# Designing a minibinder against a MerR family regulator

The target is a MerR family transcriptional regulator from the Terrabacteria group, possibly a single domain of it.

Target sequence: MDAPPAMLTIGRLGRLAGVGTKTLRYYDHLGLVPPASRSPGGYRLYTPQTLARLEFIRRAKALGIALADIRRILAVRDEGRPPCAHVAALVSANLARVEAQLAHLERLRRDLRRLQWRLRRAVPAEPRSAEDCPCFALIQHPPTSRPGQHRRRDRAGRTSGRGRRSGQAGGQRADG

The site combines a loop near the target's N-terminus with helical surfaces carrying exposed hydrophobic side chains and several arginines. The binder has 76 residues and meets it mainly through helices 1, 2 and 4.

Starting design: NRYARAFNRHNERLSDATILRIYRLYKRHALRGDVRRYRRAAARELPGFSRRERRELIDAYLYFFDRPYGLDHARR

Computed backbone of the complex, before any changes:
């Protein structure tokens, strides 16, 4: 009669870790979080040590580290080697990606501010027809400004006086 | 192994909240080298258990929580 290893079912592990059982099965499929053993009936069995592994995965995901990279980090640790240099490289790469995204969003913010300013000048407070509203033209042909150039103010602001509505808010919702 | 048997014998009597509190105490104390404080604090989380049951269960959790860090507090 074989003594079973220490047993947390997938359901109980999921409640303890705040992770859905579908996600835990997926993590097993990826080799990211394998069970410690299986019951005679084939059920996945975990131990309390899996809580630390899942906590690490959650924290690494929050830093924007991809699951494939998390798996590599954990594989290095599982082999008894320190993953510190690999982790440092991944953090640096993720920071660089975030900084590029911030620069892009800063440029978008500037573009939207310029459009807002031009719409306030170009669109009448009470437009009477579609012809009075240059919104499509202003969005299609935004004013040009070179990033990082501060030698001169924008020069010819030739406009027709119009509106106060911006065309579009830049924003993406991420489902996690 | 005896830690696995002790865990399996008592695990169903513990609420999920109690298990998580014991894990937090492990991180706060035992992982930082203060195993004695871990044992005392974890025992206070197990009021429905005998003294022997508490010792067995606290040692079982200590054993399993040590594994990812390469520690062996329960066998020492």
């Amino acid at each position: 009669m074989d003594a079973p290893p220490a047993m947390l079912t997938i359901g109980r592990l999921g409640r303890l870790a705040g992770v859905g059982t579908k996600t835990l099965r997926y993590y097993d499929h990826l080799g990211l979080v394998p069970p410690a053993s299986r019951s005679p009936g084939g059920y996945r069995l975990y131990t309390p040590q899996t809580l630390a592994r899942l906590e690490f995965i959650r924290r690494a995901k929050a830093l924007g580290i991809a699951l494939a990279d998390i798996r590599r980090i954990l594989a290095v640790r599982d082999e008894g080697r320190p993953p510190c240099a690999h982790v440092a490289a991944l953090v640096s790469a993720n920071l660089a990606r975030v900084e590029a995204q911030l620069a892009h969003l800063e440029r978008l913010r500037r573009d939207l501010r310029r459009l807002q300013w031009r719409l306030r000048r170009a669109v009448p407070a009470e437009p009477r027809s579609a012809e009075d509203c240059p919104c499509f033209a202003l969005i299609q042909h935004p004013p040009t400004s070179r990033p990082g150039q501060h030698r001169r103010r924008d020069r010819a602001g030739r406009t027709s006086g119009r509106g106060r509505r911006s065309g579009q808010a830049g924003g993406q919702r991420a489902d996690g | 192994n005896r830690y696995a048997r002790a865990f399996n014998r008592h695990n169903e009597r513990l609420s999920d909240a109690t298990i998580l509190r014991i894990y937090r105490l492990y991180k706060r104390h035992a992982l930082r080298g203060d195993v004695r404080r871990y044992r005392r604090a974890a025992a206070r989380e197990l009021p429905g258990f005998s003294r022997r049951e508490r010792r067995e269960l606290i040692d079982a959790y200590l054993y399993f929580f040590d594994r990812p860090y390469g520690l062996d507090h329960a066998r020492r």

All structures and binding outcomes here come from prediction, not measurement. Each variant makes one substitution in the best design so far and is compared with that design.

## Across the binder's three contact helices

Problem: Is L20F, in binder helix 2, expected to enhance or reduce affinity?

Solution: It is expected to reduce it greatly. Binder Leu20 rests against target Leu16, whereas the Phe20 variant cannot be placed on the target with confidence. The ring may be too bulky for this spot. Leucine stays.

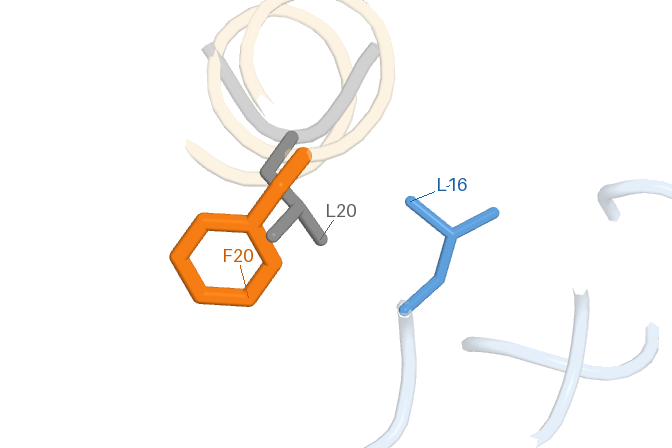
L20F beside target Leu16, with the old side chain gray, the new one orange and target residues blue. Here and below, any dashes link polar atoms that lie close in one sampled model; the description keeps to bonds found in a majority of the models.

Problem: What would you expect L57I, in helix 4, to do to binding strength, if anything?

Solution: Probably nothing. Neither side chain makes a lasting contact with the target, which may be why the exchange matters so little. Binder Leu57 is retained.

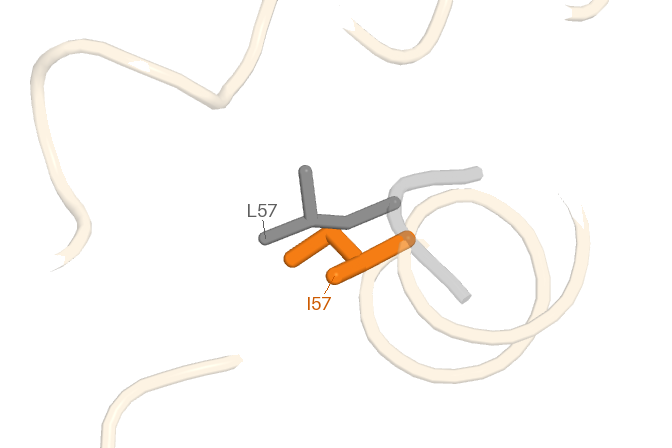
L57I, with no target residue near enough to draw.

Problem: Does F64Y, also in helix 4, weaken the interaction?

Solution: No, the predicted interaction tightens. Tyrosine preserves the ring's contacts with target Ala6, Thr47 and Pro48 and also reaches Gln49. Elsewhere, the backbone of binder Pro68 gains a hydrogen bond to target Arg77. A hydroxyl plausibly suits this partly polar edge. F64Y is carried forward.

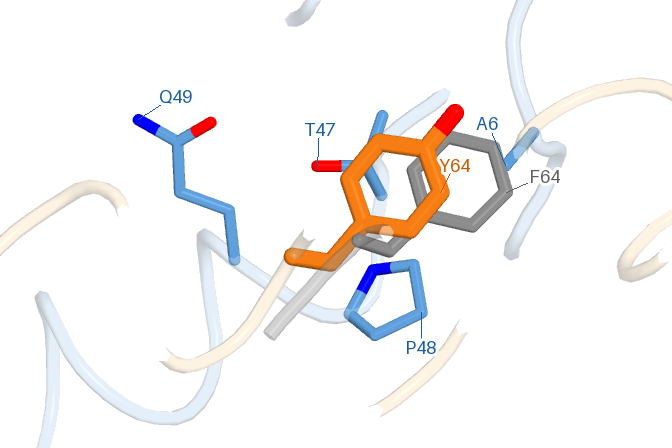
F64Y with target Ala6, Thr47, Pro48 and Gln49.

Problem: How does the A4D variant, altered in helix 1, fare against the best design so far?

Solution: It is predicted to fare worse. Binder Ala4 sits against target Pro5, while aspartate only grazes Pro5 and Ala6. A charged group is probably a poor partner for this nonpolar stretch. Alanine stays.

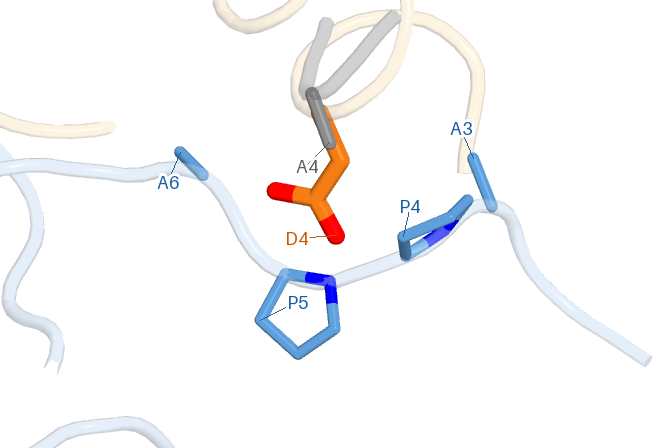
A4D beside target Ala3, Pro4, Pro5 and Ala6.

## The face of helix 2

Problem: Is Y23F a gain-of-affinity substitution?

Solution: No, predicted affinity is about unchanged. Binder Tyr23 lies against target Leu51 and Ala52; phenylalanine keeps both and adds Glu55. The tyrosine hydrogen-bonds to Glu55 in the starting design but not in the current one, so there may be little to lose with its hydroxyl. The substitution is not adopted.

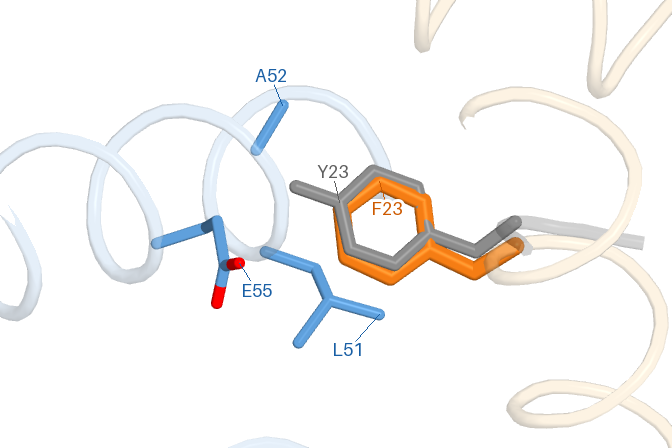
Y23F with target Leu51, Ala52 and Glu55.

Problem: Should I19F be affinity-enhancing or affinity-reducing?

Solution: It is expected to be enhancing. Binder Ile19 touches only target Leu16, but phenylalanine spans Leu8, Leu16, Pro48 and Leu51. Filling this hydrophobic hollow appears to outweigh the losses elsewhere: binder Asn8's hydrogen bond to the target Pro4 backbone, binder Tyr23's contact with Ala52, and binder Tyr61's with Pro48. I19F joins F64Y.

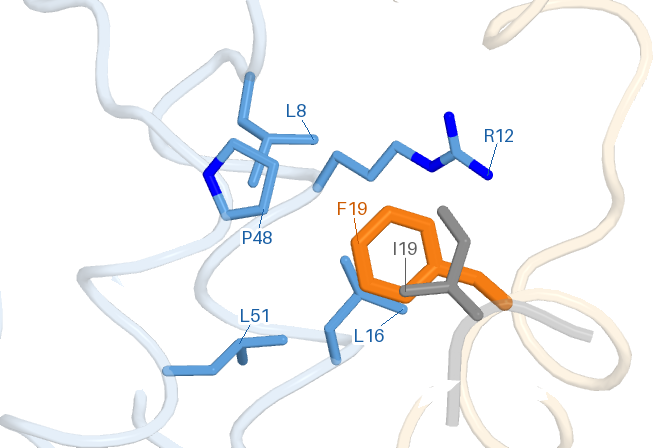
I19F among target Leu8, Arg12, Leu16, Pro48 and Leu51.

Problem: What effect, if any, would you expect from D16Q?

Solution: It probably weakens binding severely. Binder Asp16 forms salt bridges with target Arg12 and Arg15 and touches target Leu16. With glutamine, no reliable bound arrangement emerges. A neutral amide cannot offset the arginines' positive charge, which likely explains the result. Aspartate stays.

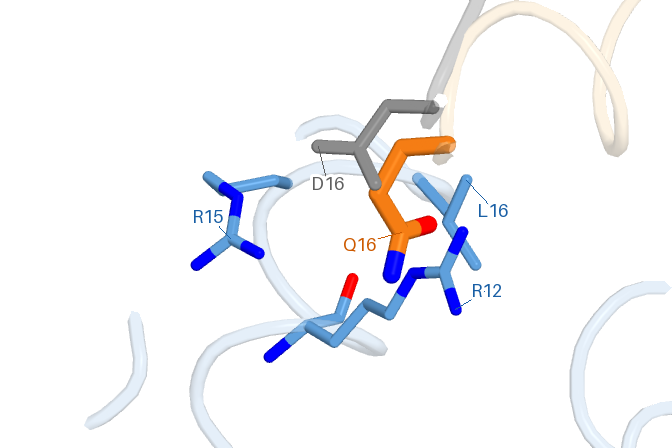
D16Q, overlaid on the earlier design's pose, with target Arg12, Arg15 and Leu16.

Problem: With Phe19 now in the binder, does Y23F weaken the interaction?

Solution: Yes, the predicted interaction weakens sharply. In this background, binder Tyr23 does hydrogen-bond to target Glu55. Phenylalanine touches Leu51, Ala52 and Glu55 but cannot make that bond, and added contacts from binder Tyr61 and Tyr64 do not compensate. The two Y23F results suggest that the hydroxyl matters when it is positioned to engage the glutamate. Tyrosine stays.

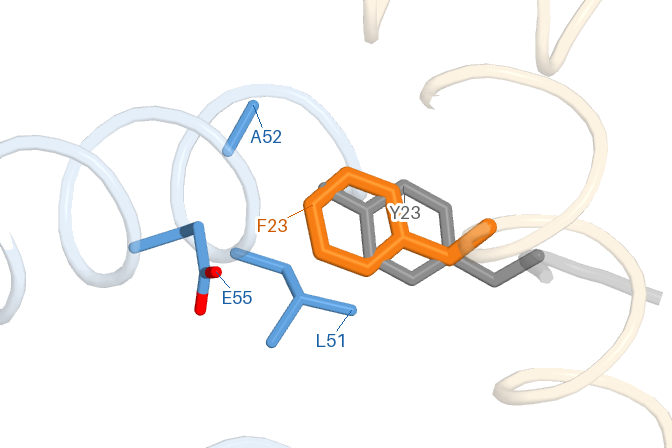
Y23F beside target Leu51, Ala52 and Glu55.

## Around target Pro48

Problem: How does the Y64N variant compare with the best design so far?

Solution: It fares far worse in the prediction. Binder Tyr64 covers target Thr47 and Pro48, whereas asparagine reaches only Pro48. Binder Phe7 also loses target Met7, though binder Asp16 gains packing against Arg15. Taken with F64Y, this suggests that polarity helps here only when a broad ring comes with it. Tyr64 is kept.

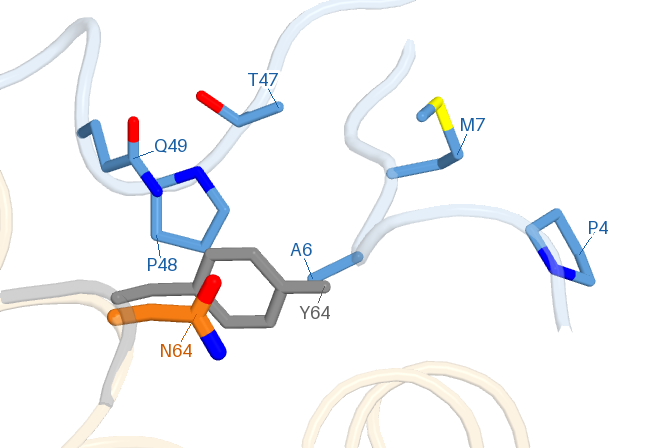
Y64N with target Pro4, Ala6, Met7, Thr47, Pro48 and Gln49.

Problem: Does F7T, in helix 1, bring a gain in affinity?

Solution: No, it greatly reduces predicted affinity. Binder Phe7 bridges target Met7, Leu8 and Pro48, while threonine merely brushes Ala6. Binder Asn11 also loses its backbone hydrogen bond to target Arg12, although binder Tyr61 regains Pro48. Threonine seems too small to fill the space between these hydrophobic residues. Phenylalanine stays.

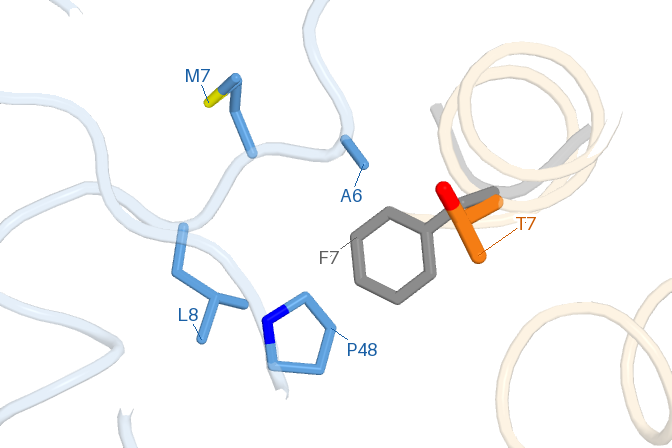
F7T with target Ala6, Met7, Leu8 and Pro48.

## The far end of helix 4

Problem: Is P68F expected to enhance or reduce affinity?

Solution: It is expected to enhance it. Binder Pro68 touches target Gln49 and Ala52. Phenylalanine keeps these contacts and the backbone hydrogen bond to Arg77, and extends its packing to Arg53, Phe56, Leu74 and Arg77. The ring probably benefits from both the hydrophobic residues and the arginines' nonpolar stems. Binder Tyr23, Lys27 and Tyr61 gain contacts too, while binder Arg67 loses Gln49. P68F is carried forward.

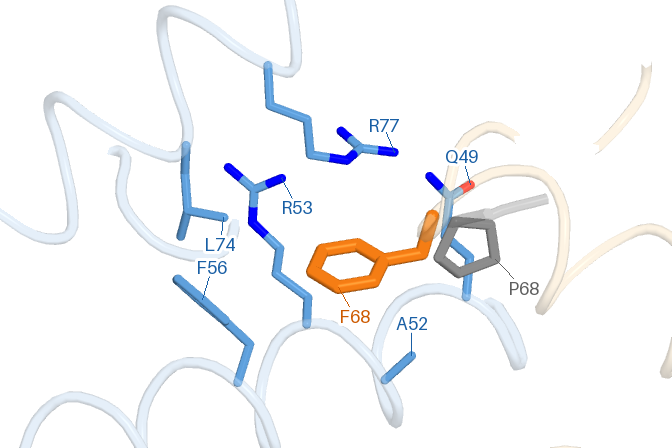
P68F among target Gln49, Ala52, Arg53, Phe56, Leu74 and Arg77.

Problem: What would you expect F68L to do to the strength of binding?

Solution: Probably weaken it a great deal. Leucine retains the backbone bond to target Arg77, but its packing shrinks to Ala52 and Arg53. Binder Asn8 recovers its bond to the target Pro4 backbone, to little avail. Hydrophobicity alone seems insufficient without the ring's reach toward target Phe56 and Leu74. Phe68 stays.

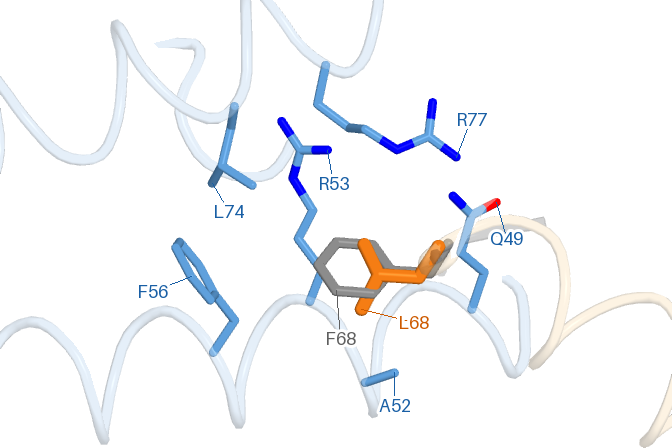
F68L among target Gln49, Ala52, Arg53, Phe56, Leu74 and Arg77.

## Beside target Met7 and Pro48

Problem: Does N11H, in helix 1, weaken the interaction?

Solution: No, the predicted interaction is essentially unaffected. Like binder Asn11, histidine hydrogen-bonds to the target Met7 backbone and engages Arg12 through both side chain and backbone. Binder Arg67 also regains Gln49. The two polar residues appear to do the same job, and asparagine is retained.

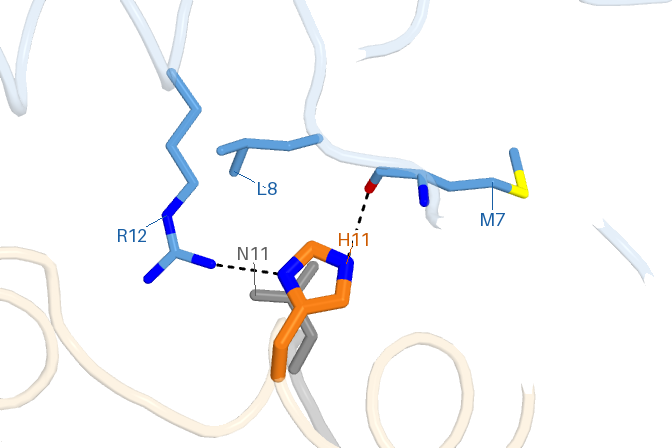
N11H with target Met7, Leu8 and Arg12.

Problem: How does the F65P variant, altered in helix 4, fare against the best design so far?

Solution: It is predicted to fare much worse. Binder Phe65 lies against target Pro48, and the proline variant yields no trustworthy complex. Proline removes the aromatic ring and may also distort the helix carrying binder Tyr64 and Phe68; this variant cannot separate the two effects. Phenylalanine stays.

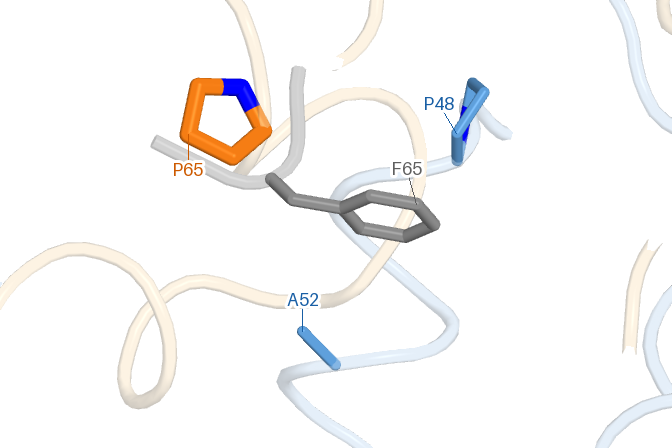
F65P, overlaid on the earlier design's pose, with target Pro48 and Ala52.

Problem: Is N8Y, in helix 1, a gain-of-affinity substitution?

Solution: No, predicted affinity falls steeply. Binder Asn8 hydrogen-bonds to the backbone of target Pro5 and Met7. Tyrosine lies against target Pro4, Pro5 and Ala6 but makes neither bond, and binder Tyr64 loses Ala6. The loop's exposed backbone apparently needs a compact polar partner more than extra bulk. Asparagine stays.

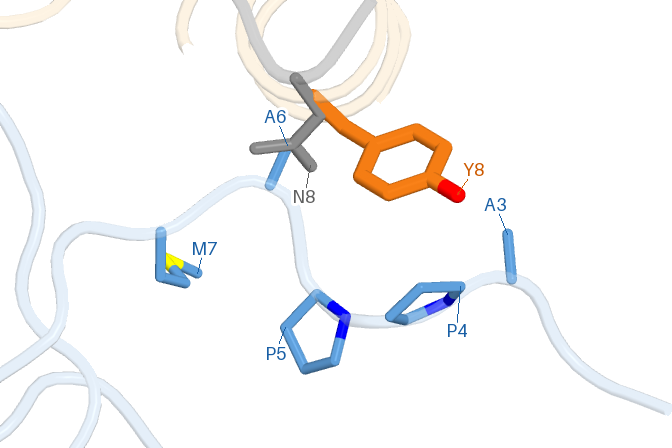
N8Y beside target Ala3, Pro4, Pro5, Ala6 and Met7.

## The whole interface

The best design overall combines F64Y, I19F and P68F. It is predicted to bind far better than the starting design, with a confidently modelled interface.

Final design: NRYARAFNRHNERLSDATFLRIYRLYKRHALRGDVRRYRRAAARELPGFSRRERRELIDAYLYYFDRFYGLDHARR

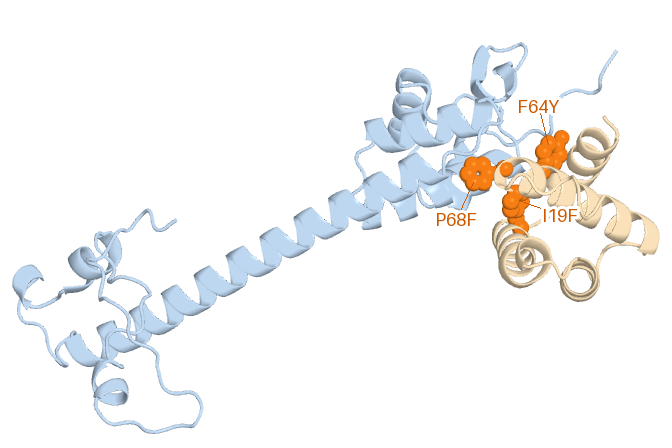
The final complex, with the target pale blue, the binder pale orange and the side chains that differ from the start as orange spheres.

The predictions favor aromatic side chains over the target's hydrophobic surfaces. Binder Phe7, Phe19, Tyr64 and Phe65 gather around target Pro48, with Phe19 extending to Leu8, Leu16 and Leu51. Binder Phe68 covers a further patch that includes target Phe56 and Leu74.

Around these rings, the predictions favor well-matched polar groups. Binder Asp16 pairs with target Arg12 and Arg15, and binder Tyr23 offers its hydroxyl to Glu55, which also forms a salt bridge with binder Lys27. Binder Asn8 and Tyr64 hydrogen-bond to the backbone of the target's N-terminal loop, as does either asparagine or histidine at binder position 11.

On the binder, the predictions argue against shrinking the rings at 7, 64 or 68, placing proline at 65, removing the charge at 16, or introducing aspartate at 4. Aromatic bulk is not welcome everywhere: they favor leucine at 20 and asparagine at 8 over the larger rings tried there.